# Building a nanobody interface on an Hsp20/alpha crystallin protein

## The starting design and how it sits

The target is an Hsp20/alpha crystallin family protein from Halobacteria; the sequence shown may be one domain of it. Proteins of this family are small heat shock proteins, chaperones that help keep other proteins from aggregating. The binder is a nanobody, a single antibody domain that usually grips its target with three loops, CDR1, CDR2 and CDR3. Every structure and every binding outcome described here is computed; none has been measured.

Target sequence: MPSTAPQTFSLPTRVVHEPEADRFSVVVETRGATLEDITVAVGSQTIRLEVDGLMQHVDEFVPPSPERSFGDDRQAHYHNGILTISVETVPRRD

Starting nanobody: QVQLQESGGGLVQPGGSLRLSCAASGTVSRVSAMGWYRQAPGKERELVASITRGGRANYAESVEGRFTISRDNVKNTLYLQMNSLKPEDTAMYYCRDELSGSWGQGTQVTVSS

Predicted complex (target, then binder):
Amino acid sequence: MPSTAPQTFSLPTRVVHEPEADRFSVVVETRGATLEDITVAVGSQTIRLEVDGLMQHVDEFVPPSPERSFGDDRQAHYHNGILTISVETVPRRD
Amino acid sequence: QVQLQESGGGLVQPGGSLRLSCAASGTVSRVSAMGWYRQAPGKERELVASITRGGRANYAESVEGRFTISRDNVKNTLYLQMNSLKPEDTAMYYCRDELSGSWGQGTQVTVSS
């Protein structure tokens, strides 16, 4: 299940699901965090965003429905303080 | 596309040490976590250690205190220092780029007297 930002910050986040394109995107404003502080991992049932600081911050995002998983087409782009994570969604087979 | 190539495996006696390397190339995201996994014959592939871009590491309980994961973000290289090796550490070791889901080909570690 997704968790909120840790007790120091909540990062502004927008989730965009494009079901006709089979894409799931997370757009995060990384105010105050630098690239070195931010790490992304993607599994079949989670997108995990970690922000390293005084305390560890972990956000997790799940696929848009129980019948979907995150696929292997995965991208992350960081520009002007905006992190965009974009992953395909595929039928769940596990 | 991310390509991963592991190296540094080999045959070592119990109590010995090895250092694994994983060179990443291609479209490597600078925000991806990286991990080392292992698979012994007849077992499922399991996470050994992971590391964030900022250097925060997490370890499987069975290796904590003995293994150290590190990364060089300039060279896009992941390392695993393995000390105090035991026969149960025998496995094929794989590097993974956690954003892309890409795996390397693996490097064999065999701990035997």

Residues are numbered sequentially along each chain, not by an antibody scheme.

In the predicted complex, the nanobody lies against target strands, with much of the contact made backbone to backbone. In CDR1, binder Val31 and Ala33 both hydrogen-bond through their backbones to target Val40, and the Val31 side chain also touches target Leu35, Val40 and Leu83. In CDR2, binder Thr52 meets target Thr39 and Asp52, Arg53 forms a salt bridge with target Glu36, Gly54 pairs with Glu36 through the backbone, and Arg56 forms salt bridges with target Glu50 and Asp52. In CDR3, the backbone of binder Glu98 pairs with that of target Val42, while Leu99 rests on target Val40 and Ala76. The site is therefore mixed: a nonpolar patch beside an acidic one.

Each step below makes one substitution in the best design so far, called the reference.

## Step 1: Ser32Tyr

This CDR1 substitution is disfavored by the calculation, so the starting design remains the reference. Binder Ser32 makes only light contact with target Thr39 and Val40. With tyrosine, the model finds no placement it trusts, so no new contacts can be read. Tyrosine is far larger than serine, and the likely problem is a lack of room.

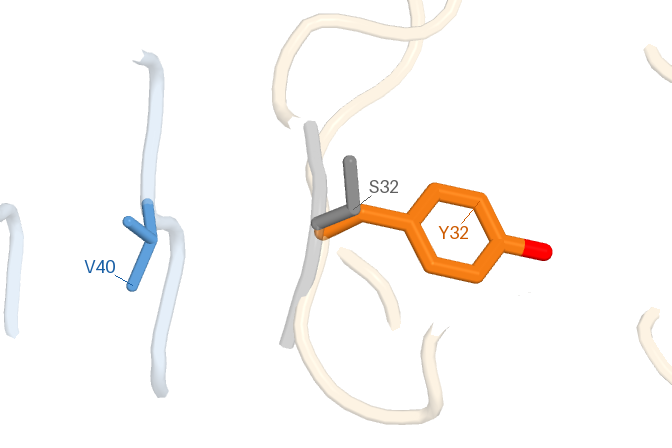
Close-up of Ser32Tyr near target Val40, with the old side chain in gray, the new one in orange and the target residue in blue. Only one of the repeated predictions is pictured each time, with dashes for its possible hydrogen bonds; the text goes by what most predictions agree on, which may be fewer bonds.

## Step 2: Ala33Leu

Predicted binding is stronger with leucine at this CDR1 position, and Ala33Leu is carried forward. Binder Ala33 contributes only its backbone hydrogen bond to target Val40. Leu33 keeps that bond and adds side-chain contact with target Thr39 and Ala41; elsewhere, binder Leu99 now touches target Arg74. The simplest inference is that the longer nonpolar side chain covers surface that alanine leaves open.

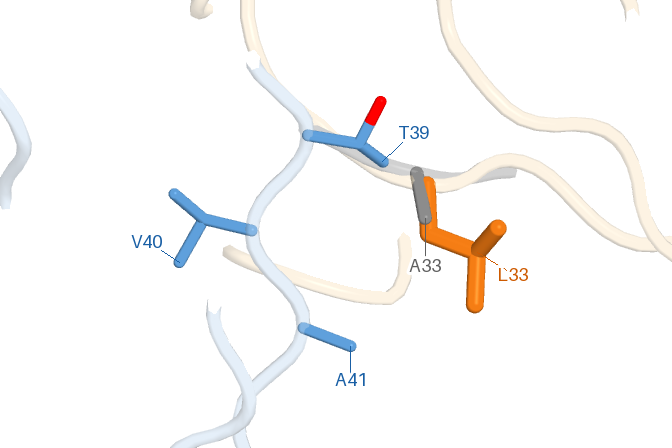
Close-up of Ala33Leu with target Thr39, Val40 and Ala41.

## Step 3: Thr52Ile

The variant ranks far lower than the reference, which stands. In CDR2, binder Thr52 sits against target Thr39, and in the starting design it also hydrogen-bonds to target Asp52. The isoleucine variant has no reliable predicted pose. Isoleucine lacks threonine's hydroxyl, which may matter beside an acidic residue, though that alone hardly accounts for so large a drop.

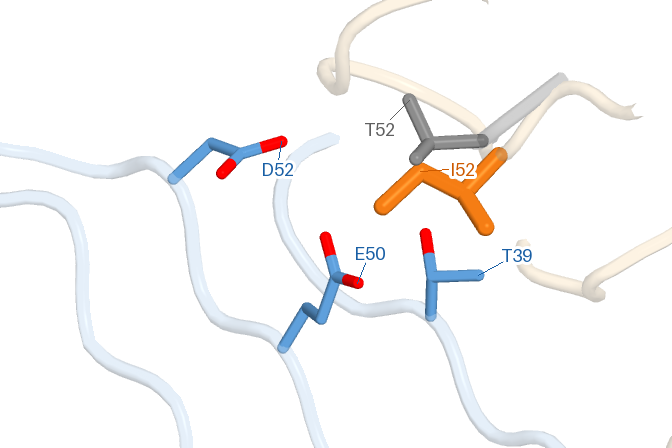
Close-up of Thr52Ile, laid onto the earlier design's pose, with target Thr39, Glu50 and Asp52.

## Step 4: Leu33Pro

Proline at position 33 is strongly disfavored, and Leu33 stays. In the reference, Leu33 touches target Thr39 and Ala41 and pairs through its backbone with Val40. The model does not settle on a pose for the variant. Proline's ring restricts the backbone, a plausible handicap where the backbone itself makes a contact.

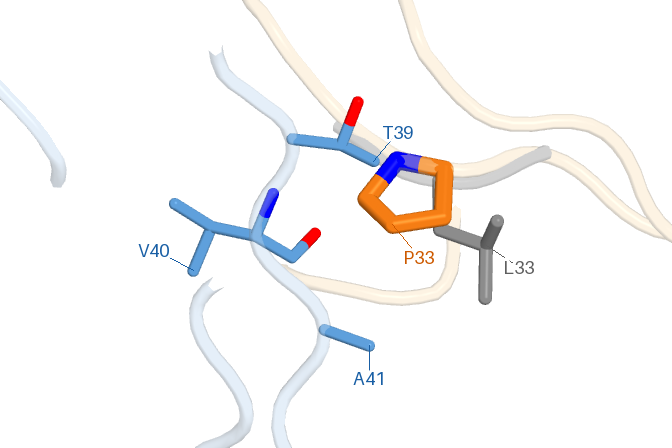
Close-up of Leu33Pro, laid onto the earlier design's pose, with target Thr39, Val40 and Ala41.

## Step 5: Leu33Arg

Arginine at the same position underperforms in silico by a wide margin, and the reference is unchanged. The contacts at stake are again those of binder Leu33 with target Thr39, Val40 and Ala41, and once more the predicted pose is too uncertain to show what replaces them. A long, charged side chain is probably a poor substitute for leucine beside a nonpolar residue such as Ala41.

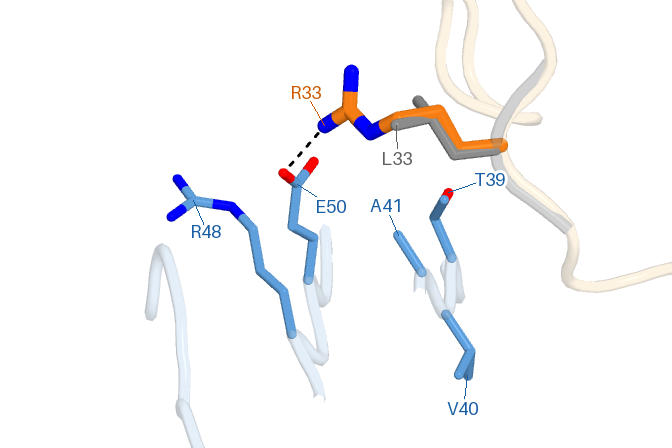
Close-up of Leu33Arg with target Thr39, Val40, Ala41, Arg48 and Glu50.

## Step 6: Ser32Tyr

Tyrosine at position 32 returns, now beside Leu33, and the predicted effect is strongly negative; Ser32 is kept. As before, the serine grazes target Thr39 and Val40, and the variant's pose cannot be trusted. The drop is larger than in Step 1, perhaps because the bigger Leu33 next door leaves even less room for an aromatic ring.

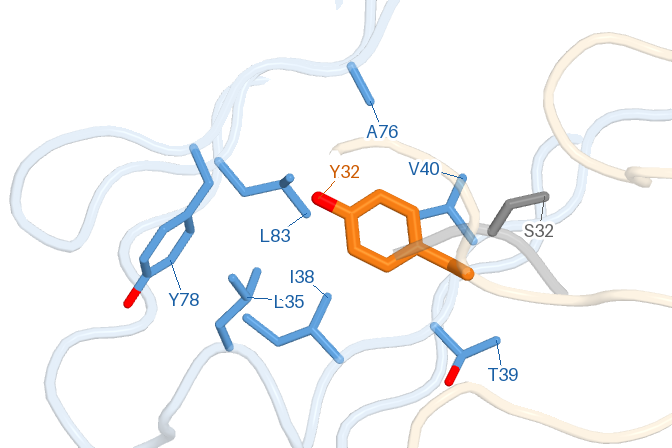
Close-up of Ser32Tyr, laid onto the earlier design's pose, with target Leu35, Ile38, Thr39, Val40, Ala76, Tyr78 and Leu83.

## Step 7: Val31Gly

Removing the side chain at position 31 makes predicted binding much weaker, so Val31 remains. In the reference, it touches target Ile38 and Val40 and shares a backbone hydrogen bond with Val40. Glycine has no side chain to offer these nonpolar neighbors and makes the loop more flexible. Either could contribute, but without a dependable pose the two cannot be separated.

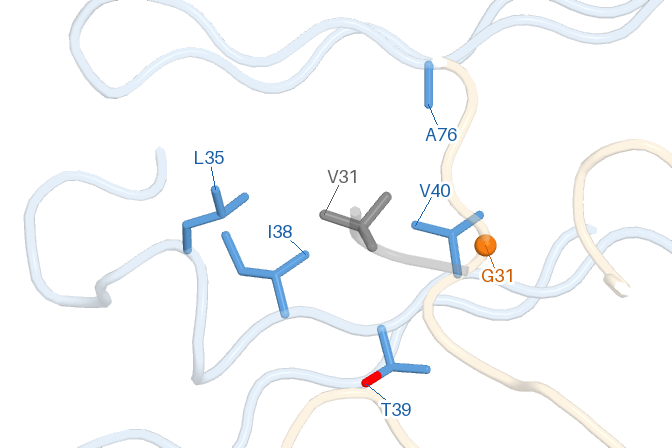
Close-up of Val31Gly, laid onto the earlier design's pose, with target Leu35, Ile38, Thr39, Val40 and Ala76.

## Step 8: Val31Phe

Phenylalanine at position 31 outperforms the reference in silico, and Val31Phe joins Ala33Leu in the new one. The backbone bond to target Val40 survives, while the side chain trades Ile38 and Val40 for target Leu35, Ala76, Tyr78 and Leu83. The larger aromatic ring presumably fills more of this nonpolar patch. Other contacts shift too: binder Thr52 regains its hydrogen bond to target Asp52, while Arg30 loses its contact with target Leu35.

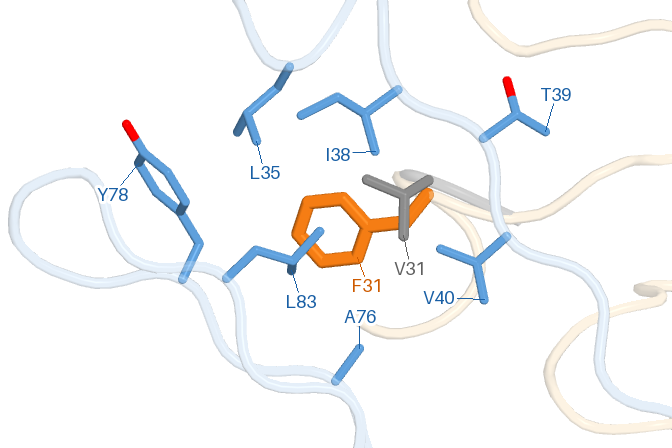
Close-up of Val31Phe with target Leu35, Ile38, Thr39, Val40, Ala76, Tyr78 and Leu83.

## Step 9: Ser32Phe

With phenylalanine in place of Ser32, the design falls far below the reference, which does not change. The serine still makes only slight contact with target Thr39 and Val40, and the variant yields no trustworthy pose. Phenylalanine lacks tyrosine's hydroxyl yet fares badly as well, so the shared bulk of the two rings is the likelier difficulty.

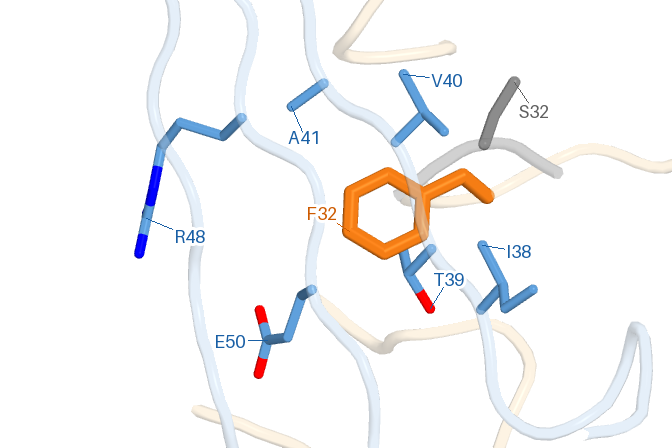
Close-up of Ser32Phe, laid onto the earlier design's pose, with target Ile38, Thr39, Val40, Ala41, Arg48 and Glu50.

## Step 10: Leu33Pro

Proline is tried again at position 33, now beside Phe31, and the calculation again disfavors it strongly. Leu33 stays, with its contacts to target Thr39 and Ala41 and its backbone bond to Val40. The variant's pose is again unreliable. The improved neighbor does not rescue proline, which is consistent with a backbone problem.

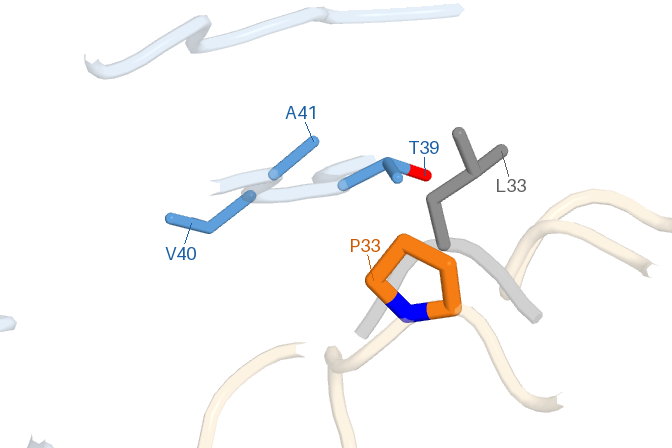
Close-up of Leu33Pro with target Thr39, Val40 and Ala41.

## Step 11: Arg53Val

This CDR2 substitution ranks higher than the reference and is carried forward. Binder Arg53 reaches target Leu35, Glu36 and Ile38, and its side chain hydrogen-bonds to the backbone of Leu35. Val53 touches only target Glu36 and Thr39, though the binder's backbone bond to Thr39 remains. The contact list is shorter, so it does not explain the gain. One possibility is that compact valine gives up less freedom on binding than long, flexible arginine.

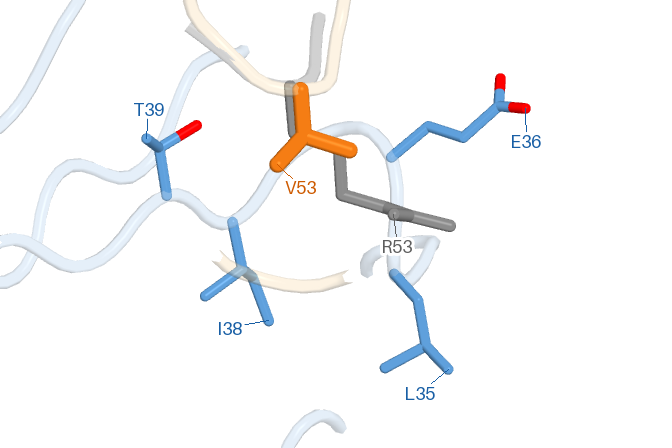
Close-up of Arg53Val with target Leu35, Glu36, Ile38 and Thr39.

## Step 12: Ser100Leu

The predicted effect is positive, and Ser100Leu enters the reference. In CDR3, binder Ser100 lightly touches target Asp72 and Arg74; Leu100 adds equally light contact with Gln75 and Ala76. The clearer change is next door, where binder Leu99 gains target Ala76 and Ile85. Extra nonpolar surface at this edge may help, directly or through Leu99. Binder Arg96 also comes near target Arg74, a pairing of like charges that should not help.

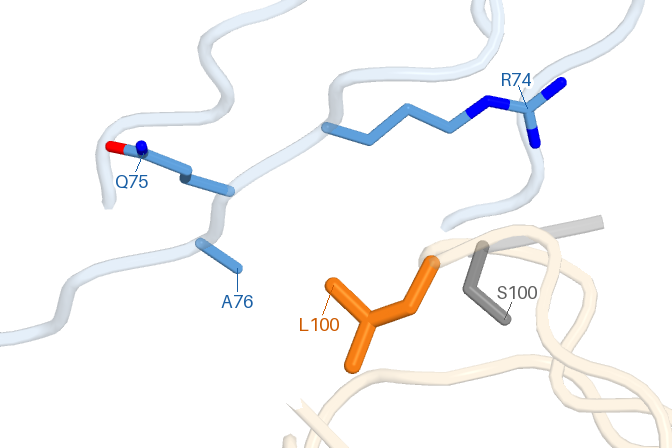
Close-up of Ser100Leu with target Arg74, Gln75 and Ala76.

## Step 13: Leu33Pro

Against the newest reference, proline at position 33 is still heavily disfavored, and Leu33 is retained. The leucine's contacts with target Thr39, Val40 and Ala41 are the same as before, and the variant again lacks a credible pose. The changes at positions 53 and 100 do not make proline any more acceptable here.

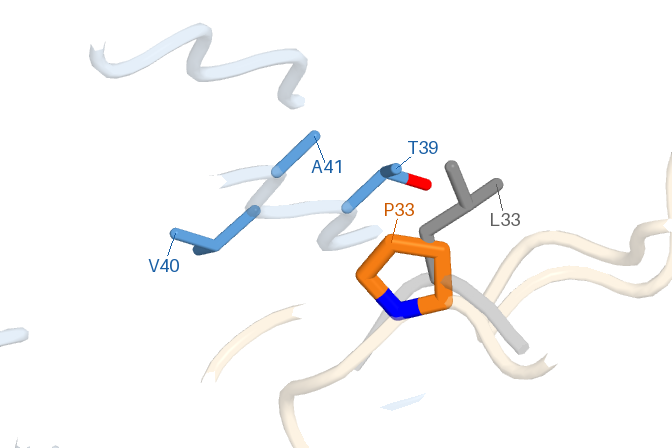
Close-up of Leu33Pro with target Thr39, Val40 and Ala41.

## Step 14: Gly54Tyr

Tyrosine at position 54 underperforms the reference, so Gly54 stays. The new side chain does find partners: it touches target Asp37, Glu50 and Asp52 and hydrogen-bonds to Glu50 and Gln56. In exchange, the backbone pairing between binder Gly54 and target Glu36 disappears, and binder Arg56 loses its salt bridge with target Asp52 while moving near the like-charged Arg48. Those losses plausibly outweigh the new contacts.

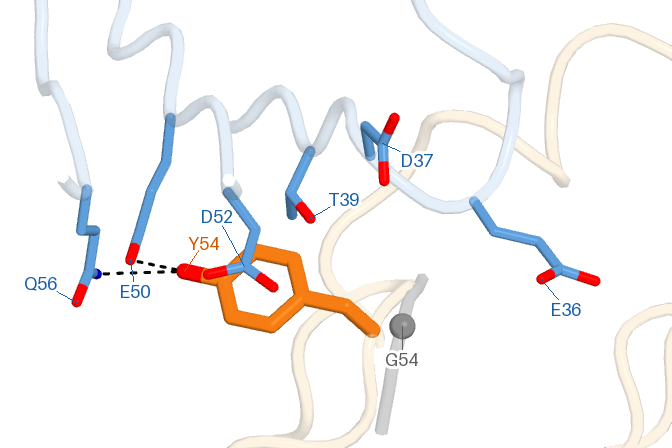
Close-up of Gly54Tyr with target Glu36, Asp37, Thr39, Glu50, Asp52 and Gln56.

## Step 15: Gly101Gln

Predicted binding is much weaker with glutamine at position 101, and the reference holds. Yet the contacts look richer: binder Gly101 only brushes target Arg74, whereas Gln101 hydrogen-bonds to both Asp72 and Arg74. Binder Leu99 does lose target Ala76, but that seems too little to explain the size of the drop. Glycine's unusual backbone freedom may be what this CDR3 position needs.

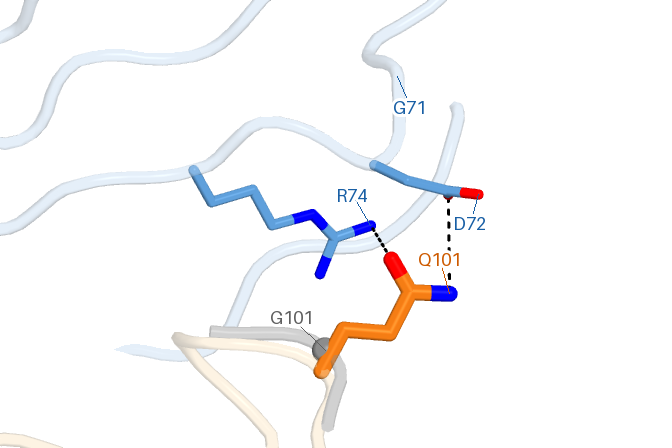
Close-up of Gly101Gln with target Gly71, Asp72 and Arg74.

## Step 16: Arg56Tyr

The calculation disfavors this substitution, leaving Arg56 in place. The arginine forms salt bridges with target Glu50 and Asp52. Tyr56 has no positive charge to offer them and only grazes target Gly53 and Gln56; binder Leu99 also loses target Ile85. Losing the charge pairing is the most direct explanation.

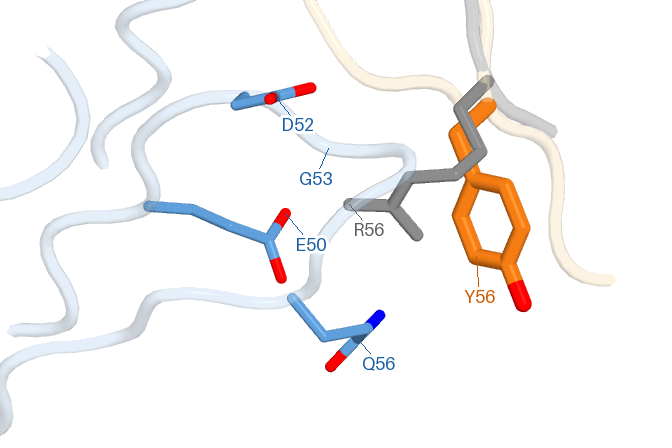
Close-up of Arg56Tyr with target Glu50, Asp52, Gly53 and Gln56.

## Step 17: Phe31Ile

Isoleucine ranks lower than phenylalanine at position 31, and Phe31 is kept. Phe31 touches target Leu35, Ile38, Tyr78 and Leu83. Ile31 keeps the backbone bond to target Val40 but reaches only Leu35 and Val40 with its side chain, and binder Leu99 again loses Ile85. Being nonpolar seems not to be enough here; the smaller side chain covers less of the patch.

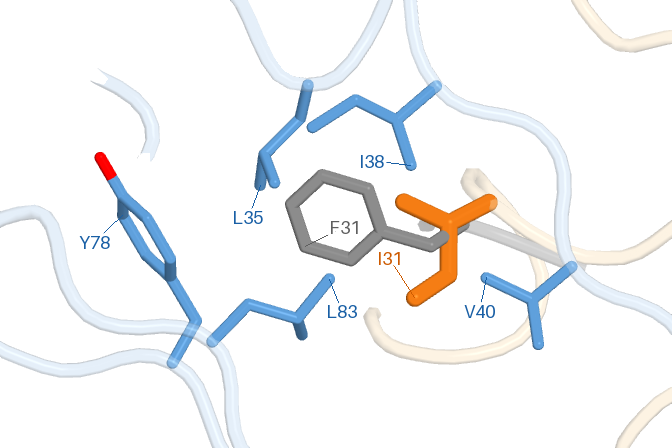
Close-up of Phe31Ile with target Leu35, Ile38, Val40, Tyr78 and Leu83.

## The design that results

The best design is the reference from Step 12, which combines Val31Phe, Ala33Leu, Arg53Val and Ser100Leu. It ranks far above the starting design, and its interface is predicted with confidence.

Final nanobody: QVQLQESGGGLVQPGGSLRLSCAASGTVSRFSLMGWYRQAPGKERELVASITVGGRANYAESVEGRFTISRDNVKNTLYLQMNSLKPEDTAMYYCRDELLGSWGQGTQVTVSS

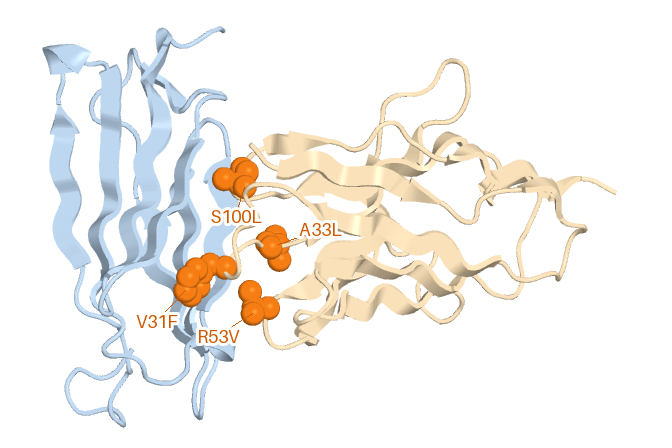
The whole final complex, with the target in pale blue, the binder in pale orange and the side chains that differ from the start as orange spheres.

## What this target wants from a binder

The predictions favor a binder that pairs its backbone with the target's strands and fills the nonpolar patch beside them. At position 31 they favor a large aromatic side chain against target Leu35, Ile38, Tyr78 and Leu83: phenylalanine ranks above both valine and isoleucine, and glycine does badly. At position 33 they favor leucine over alanine, while proline and arginine are strongly disfavored. Position 32, between them, is best left as small serine, since both aromatic residues tried there fare poorly.

In CDR2, the acidic pair of target Glu50 and Asp52 calls for a positive charge, supplied by Arg56. Thr52 is better kept than replaced by isoleucine, and Gly54 is better kept than replaced by tyrosine, whose new hydrogen bonds do not compensate. Valine is favored over arginine at position 53, though the contacts do not show why.

In CDR3, leucine at position 100 is favored over serine, perhaps partly through its neighbor Leu99, and Gly101 should stay. Glu98 and Leu99 also carry contacts but were never varied, so their importance is only inferred. Nor was Arg96, whose closeness to target Arg74 makes it a reasonable position to explore.

Two habits are worth avoiding: adding bulk where the loop is tight, and judging a substitution by its number of contacts. Gly101Gln gains hydrogen bonds and drops sharply, while Arg53Val loses contacts and rises.